The target is a bacterial DUF7660 domain-containing protein.

Target sequence: MSGSDDLDELLERVNDEQSFIAFIQALGADFALERTMNEPLSPYGLGALGWENGSVDAFLEAAGAWAIDSSRLVGADVSSANVWQRCASILLAGKFYE

Starting nanobody binder, numbered sequentially along its chain: QVQLQESGGGLVQAGGSLRLSCAASGRITSSNPMGWYRQAPGKEREFVATIRRLGITNYADSVKGRFTISRDNAKNTVYLQMNSLKPEDTAVYYCAAGGKYATKKEMEKGALDYWGQGTQVTVSS

Modelled complex:
């Protein structure tokens, strides 16, 4: 099972409510999969699928922080038709942003 | 096989600028984090700058504000723009890439799978 690769592919295809819902479900499944894996932690004590924010408050804080930081970058000109992809990107950032 | 090729090194006066490039080949994509590391004579290799998914960048304190990492996904190439160079920046600069799941801590420690051969940067006073 390839969690992050699937998430990256799903993210690129997010363009409406249905594909956004599918992305949210995949993101949740990615976390659940990491928690069920009995693999040795990386040398730095982190899970195999790269989750760095493992509580709801940490996840949401990270997503919000990235949303603010990324809104200041040139090229954030996604049309309203791509607002779903923007939201999915914000949620993905919750996994590993600091 | 994955190959990382650095270019752009050279000799420059203090206060000057250089731009390093690292072209990746093989199965490296925009999902793979990449970074720059440097090693001066007699010192351990140290983290300089990294870029991860969503364009998230991190910098060593010693270069923050002077160096900028960027990525051109279409060319599969990562750049390091080095401004306001100091003699202390003299080192061999290595490009490296990690697996898609490499974390911030793994990147900062240089716990990465793929490494270039390095390019010499010399800053004269």

All structures and binding outcomes here are computational predictions, and none has been measured.

## Design 1: R52L/R53P

In our computational screen, R52L/R53P is predicted to weaken binding greatly. In the starting binder's CDR2, R52 forms a salt bridge with target E52, and R53 forms one with target D8. The variant cannot be placed reliably on the target. Losing both charges is a likely cause, and proline may also distort the loop. The starting binder remains the parent, the best design so far.

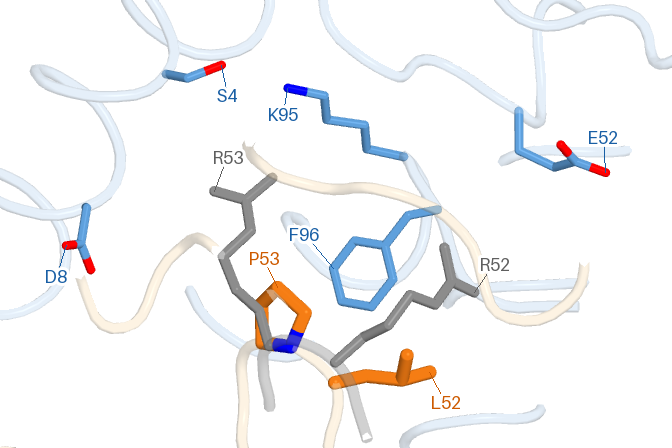
R52L/R53P near target D8, E52 and F96, with old side chains gray, new ones orange and target residues blue. The close-ups each come from a single predicted structure, whose polar contacts are dashed; the text counts only contacts that most of the models share.

## Design 2: Y101L/T103K

The binder is altered by Y101L/T103K, and its predicted grip loosens. In the parent's CDR3, Y101 rests against target L49, and T103 against target L46 and E52. Leucine removes the aromatic ring, while lysine puts a long, charged chain in place of a compact one. Either could disturb the fit, but the new contacts are uncertain. The parent stays.

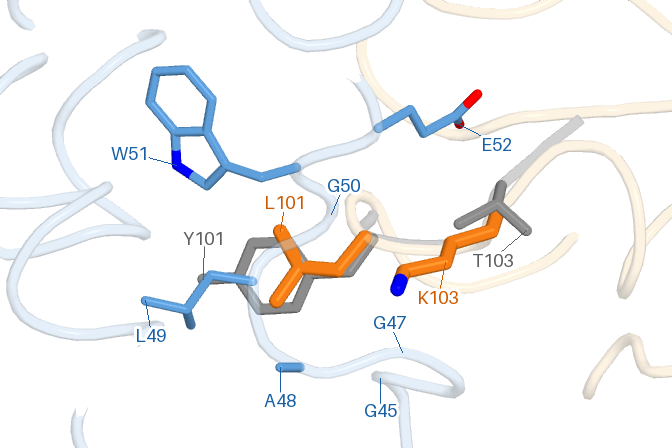
Y101L/T103K near target L49, G50 and E52.

## Design 3: L54Y/K105Y

Relative to the parent, L54Y/K105Y is predicted to make a far poorer binder. L54 in CDR2 nestles among the hydrophobic target residues W66, L92, A93 and F96, and K105 in CDR3 lies against target Y44. No dependable complex emerges, perhaps because tyrosine fits poorly where L54 sits. Both mutations are dropped.

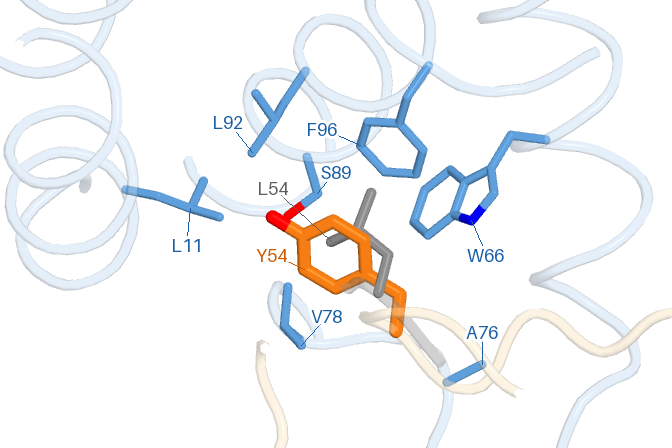
L54Y among target W66, L92 and F96.

## Design 4: I56V/K109S

I56V/K109S strengthens the modelled association with the target. In CDR2, the smaller V56 keeps isoleucine's contacts with target F96 and Y97 but gives up W66. In CDR3, S109 loses lysine's contact with target Y44. Binder L54 now also reaches target S89, so CDR2 may settle more comfortably, although neither mutation can be credited alone. This design becomes the parent.

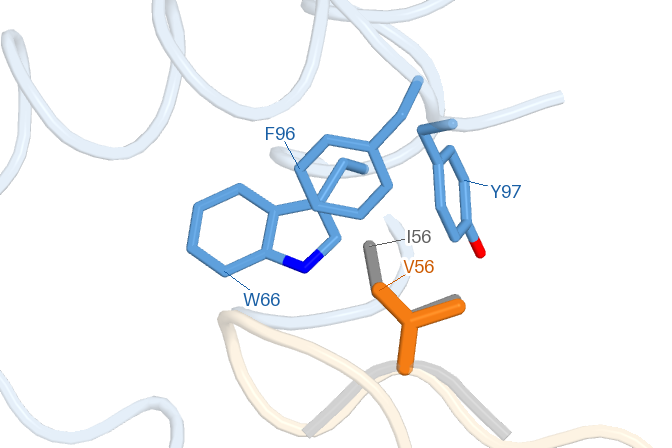
I56V beside target W66, F96 and Y97.

## Design 5: R52V/K104H

The screen predicts that R52V/K104H weakens binding sharply. The parent's R52 pairs with target E52, and its CDR3 residue K104 pairs with target E98. Valine is uncharged and histidine mostly so at neutral pH, so both salt bridges are probably lost, though the variant's position is unresolved. The parent is kept.

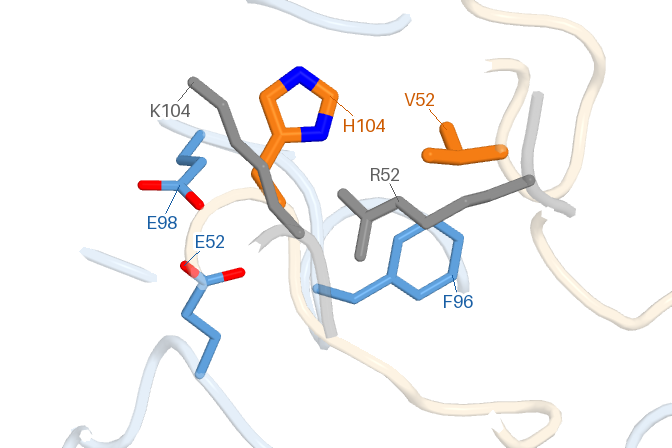
R52V/K104H near target E52, F96 and E98.

## Design 6: K104E/K105T

With K104E/K105T, the binder's computed grip becomes much looser. The parent's K104 forms a salt bridge with target E98, while K105 leans on target Y44. The variant has no trustworthy bound structure, but charge reversal at 104 would be expected to turn attraction into repulsion. The pair is discarded.

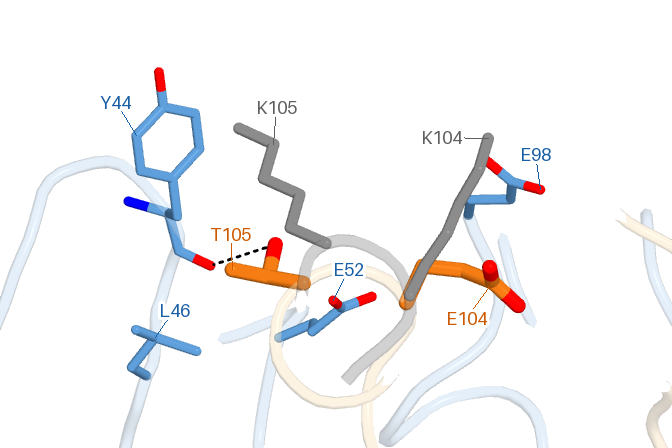
K104E/K105T near target Y44, E52 and E98.

## Design 7: R52N/K104H

R52N/K104H yields a far poorer predicted binder than the parent and is set aside. As in design 5, the side chains that bridge to target E52 and E98 are replaced, and no clear binding mode remains. Asparagine is polar, unlike valine, but still lacks arginine's reach and charge. Because both designs share K104H, the cost at position 52 cannot be separated out.

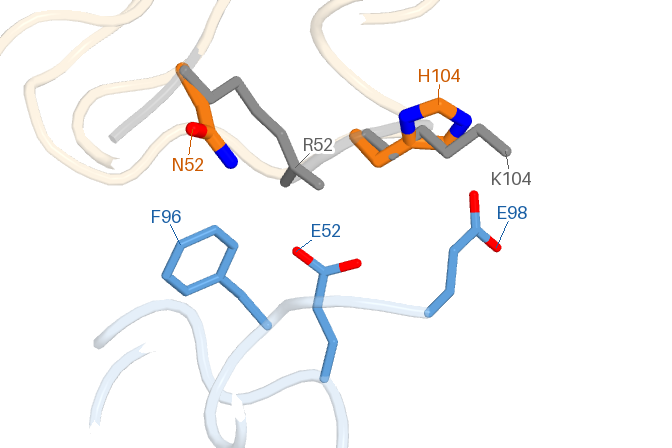
R52N/K104H laid onto the parent's pose, near target E52, F96 and E98.

## Design 8: R52M/G55Y

Relative to the parent, R52M/G55Y greatly weakens the predicted association. Methionine has much of arginine's length but cannot form its salt bridge with target E52. G55 in CDR2 only grazes target D77, and tyrosine there could crowd the target or restrict the loop. With the variant's placement uncertain, both explanations stay open. The parent stands.

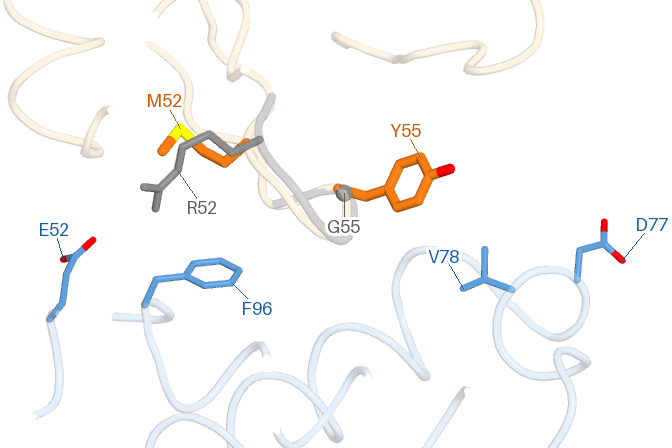
R52M/G55Y near target E52, D77 and F96.

## Design 9: L54V/V56Y

In the screen, L54V/V56Y is predicted to reduce binding severely. The parent's L54 fits against target W66, S89, L92, A93 and F96, with V56 alongside on target F96 and Y97. The variant finds no convincing fit. Valine may be too short at 54, or tyrosine too large at 56. Neither mutation is retained.

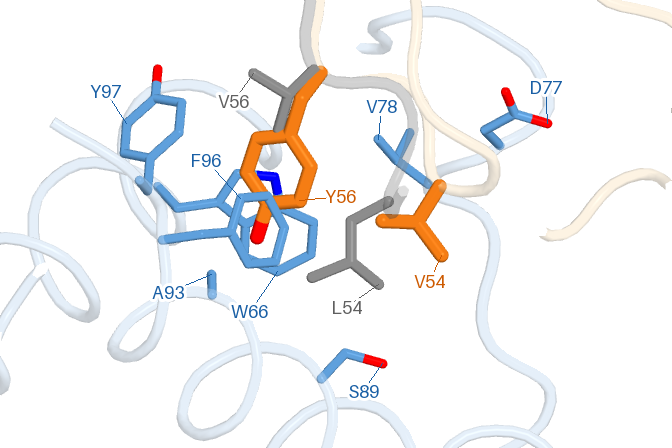
L54V/V56Y laid onto the parent's pose, near target W66, A93, F96 and Y97.

## Design 10: I51T/Y101F

The binder receives I51T/Y101F, and its modelled hold on the target loosens. F101 still lies against target S4 and L49 but lacks the hydroxyl group of Y101, and the hydrogen bond to S4 disappears. In CDR2, T51 loses isoleucine's marginal contact with target D77. The missing bond may contribute, as may altered support for CDR2. The parent is unchanged.

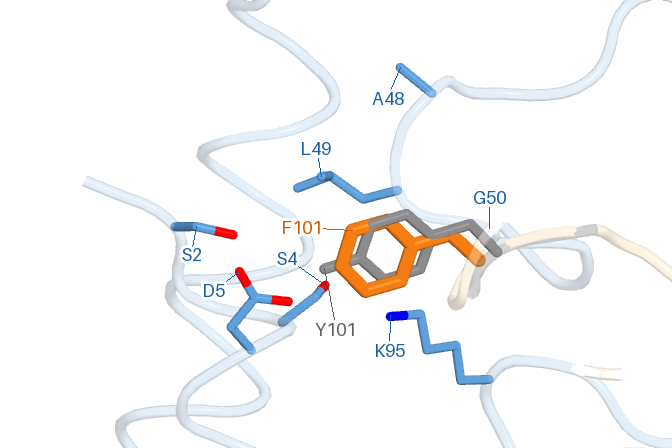
Y101F near target S4 and L49.

## Design 11: S31T/E108K

S31T/E108K gives a binder predicted to be about equivalent to the parent. In CDR1, T31 touches target D8 without the hydrogen bond that S31 makes. CDR3 position 108 has no steady target contact with either charge, which may explain why reversal is tolerated. Binder T103 also loses contact with target L46. The pair is not carried forward.

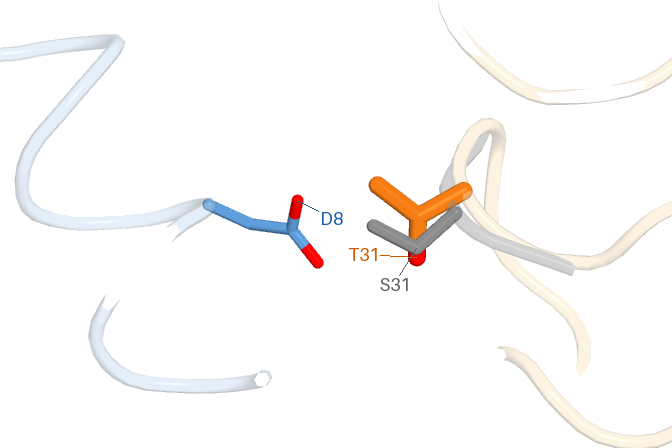
S31T beside target D8.

## Design 12: R52G/G55E

R52G/G55E leaves the computed association far weaker than the parent's. Glycine removes the side chain that pairs with target E52, while glutamate at 55 brings negative charge to a position near target D77. The model cannot place this variant with confidence, but lost attraction and added repulsion are plausible causes. Both mutations are abandoned.

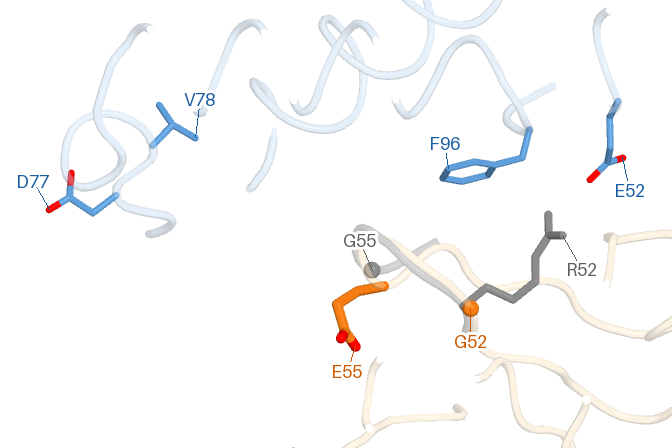
R52G/G55E near target E52, D77 and F96.

## Design 13: R53K/E106S

Our screen predicts stronger binding for R53K/E106S. K53 preserves the salt bridge to target D8 and packs against target F96, without arginine's close approach to the positively charged target K95. In CDR3, E106 only brushes target L46, whereas S106 forms a hydrogen bond between its backbone and that of target Y44. Reduced repulsion, the new bond or both may help. This design becomes the parent.

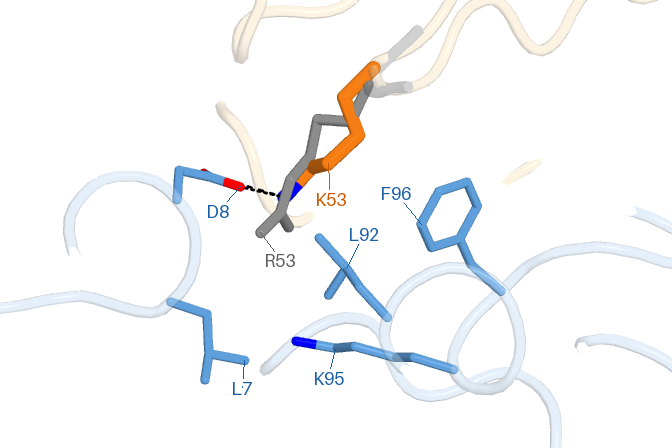
R53K near target D8, K95 and F96.

## Design 14: L54Y/K105W

The binder is altered by L54Y/K105W, and its predicted grip slackens greatly. The parent's L54 occupies the hydrophobic patch around target W66 and F96, while K105 scarcely reaches target Y44. As in design 3, no reliable complex appears. The shared L54Y is the likelier cause, although both designs also put an aromatic residue at 105. The parent stays.

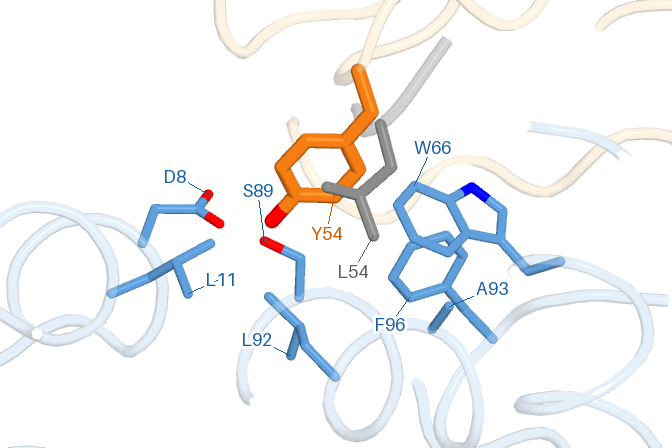
L54Y among target W66, S89, L92, A93 and F96.

## Design 15: R52Y/S106H

Relative to the parent, R52Y/S106H is expected to make a much poorer binder. Tyrosine cannot replace the salt bridge from R52 to target E52, and histidine might shift the backbone that S106 presents to target Y44. The new contacts cannot be established, but the result again suggests a need for positive charge at 52. The pair is dropped.

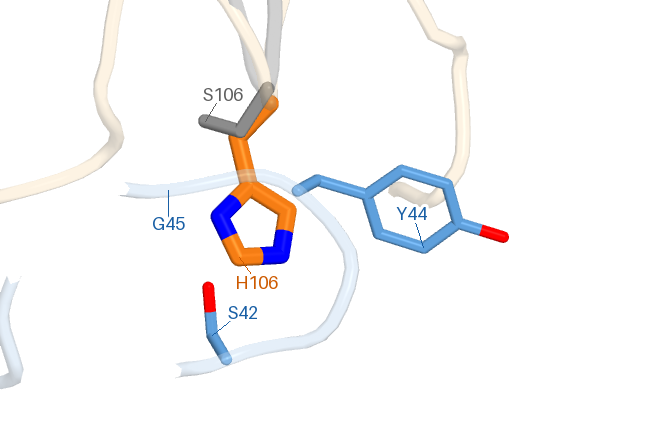
S106H laid onto the parent's pose, near target S42, Y44 and G45.

## Design 16: V56M/Y101N

V56M/Y101N weakens the modelled association. M56 keeps valine's contacts with target F96 and Y97 and extends to target W66 and A93. N101 stays against target L49, as tyrosine does, and adds a hydrogen bond to target S4. These apparent gains do not explain the outcome. The parent is retained.

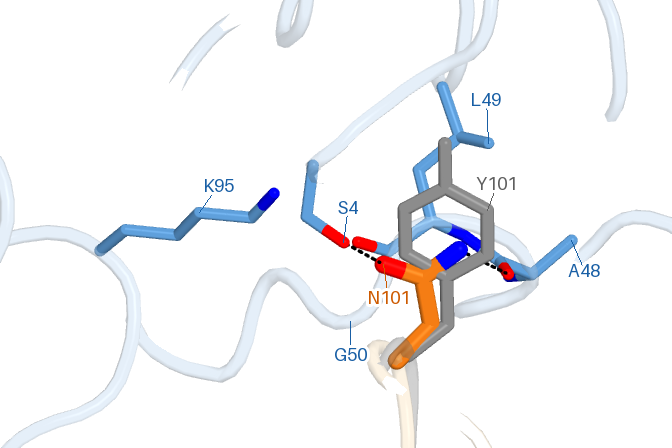
Y101N near target S4, L49 and G50.

## Design 17: V56L/K104S

In the screen, V56L/K104S is predicted to weaken binding greatly. The parent's K104 makes a backbone hydrogen bond to target E52 and a salt bridge to target E98, and serine cannot supply the latter. Leucine may also fit less well than V56 against target F96 and Y97. The variant's orientation is uncertain, and neither mutation is kept.

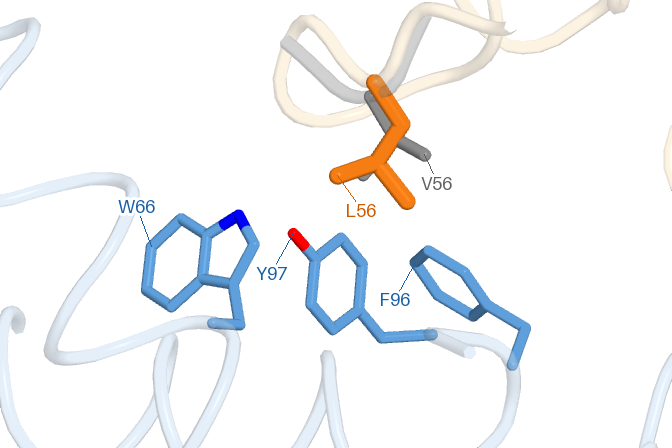
V56L beside target W66, F96 and Y97.

## Design 18: S31T/Y101N

With S31T/Y101N, the binder's predicted grip tightens. T31 keeps serine's hydrogen bond to target D8 and adds packing against it. N101 retains contact with target L49 and gains a hydrogen bond to target S4, while binder R52 now rests on target F96. Both mutations are kept. Since design 16 shares this parent and Y101N, the difference between them points to a cost from V56M, a benefit from S31T, or both.

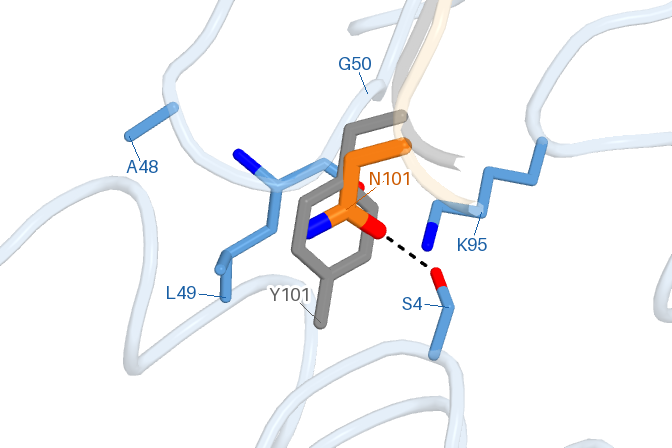
Y101N beside target S4, L49 and G50.

## What the target favors

Design 18 is the best overall. It carries S31T/R53K/I56V/Y101N/E106S/K109S and is predicted to bind far better than the starting nanobody, with moderate confidence in the modelled interface.

Final sequence: QVQLQESGGGLVQAGGSLRLSCAASGRITSTNPMGWYRQAPGKEREFVATIRKLGVTNYADSVKGRFTISRDNAKNTVYLQMNSLKPEDTAVYYCAAGGKNATKKSMESGALDYWGQGTQVTVSS

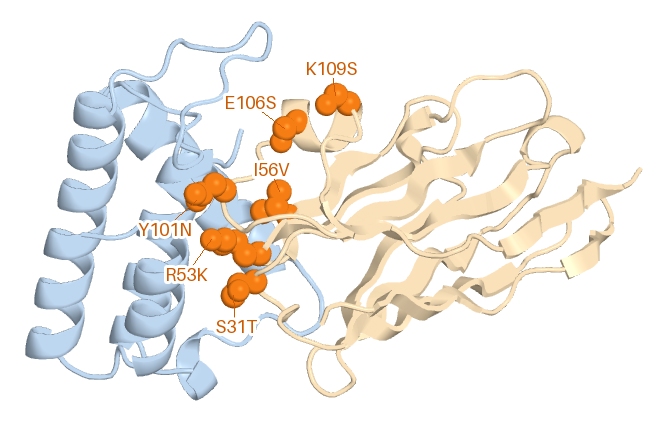
The final complex, with the target pale blue, the binder pale orange and side chains that differ from the start as orange spheres.

The predictions favor a hydrophobic center flanked by positive charges, although pairing the mutations makes each position's role an inference. At the center, the binder does best with leucine at 54, against target W66, L92, A93 and F96, and compact valine at 56, against target F96 and Y97. Around it, binder R52, K53, K100 and K104 pair with target E52, D8, D5 and E98, respectively. Small polar side chains complete the interface: T31 at target D8, N101 at target S4 and L49, and T103 at target G50 and E52.

The predictions argue against removing positive charge at binder positions 52, 53 or 104, replacing L54 with tyrosine or valine, putting a bulky or acidic residue at 55, or enlarging V56. They favor keeping the salt bridges and the central leucine while making modest changes in size and polarity around them.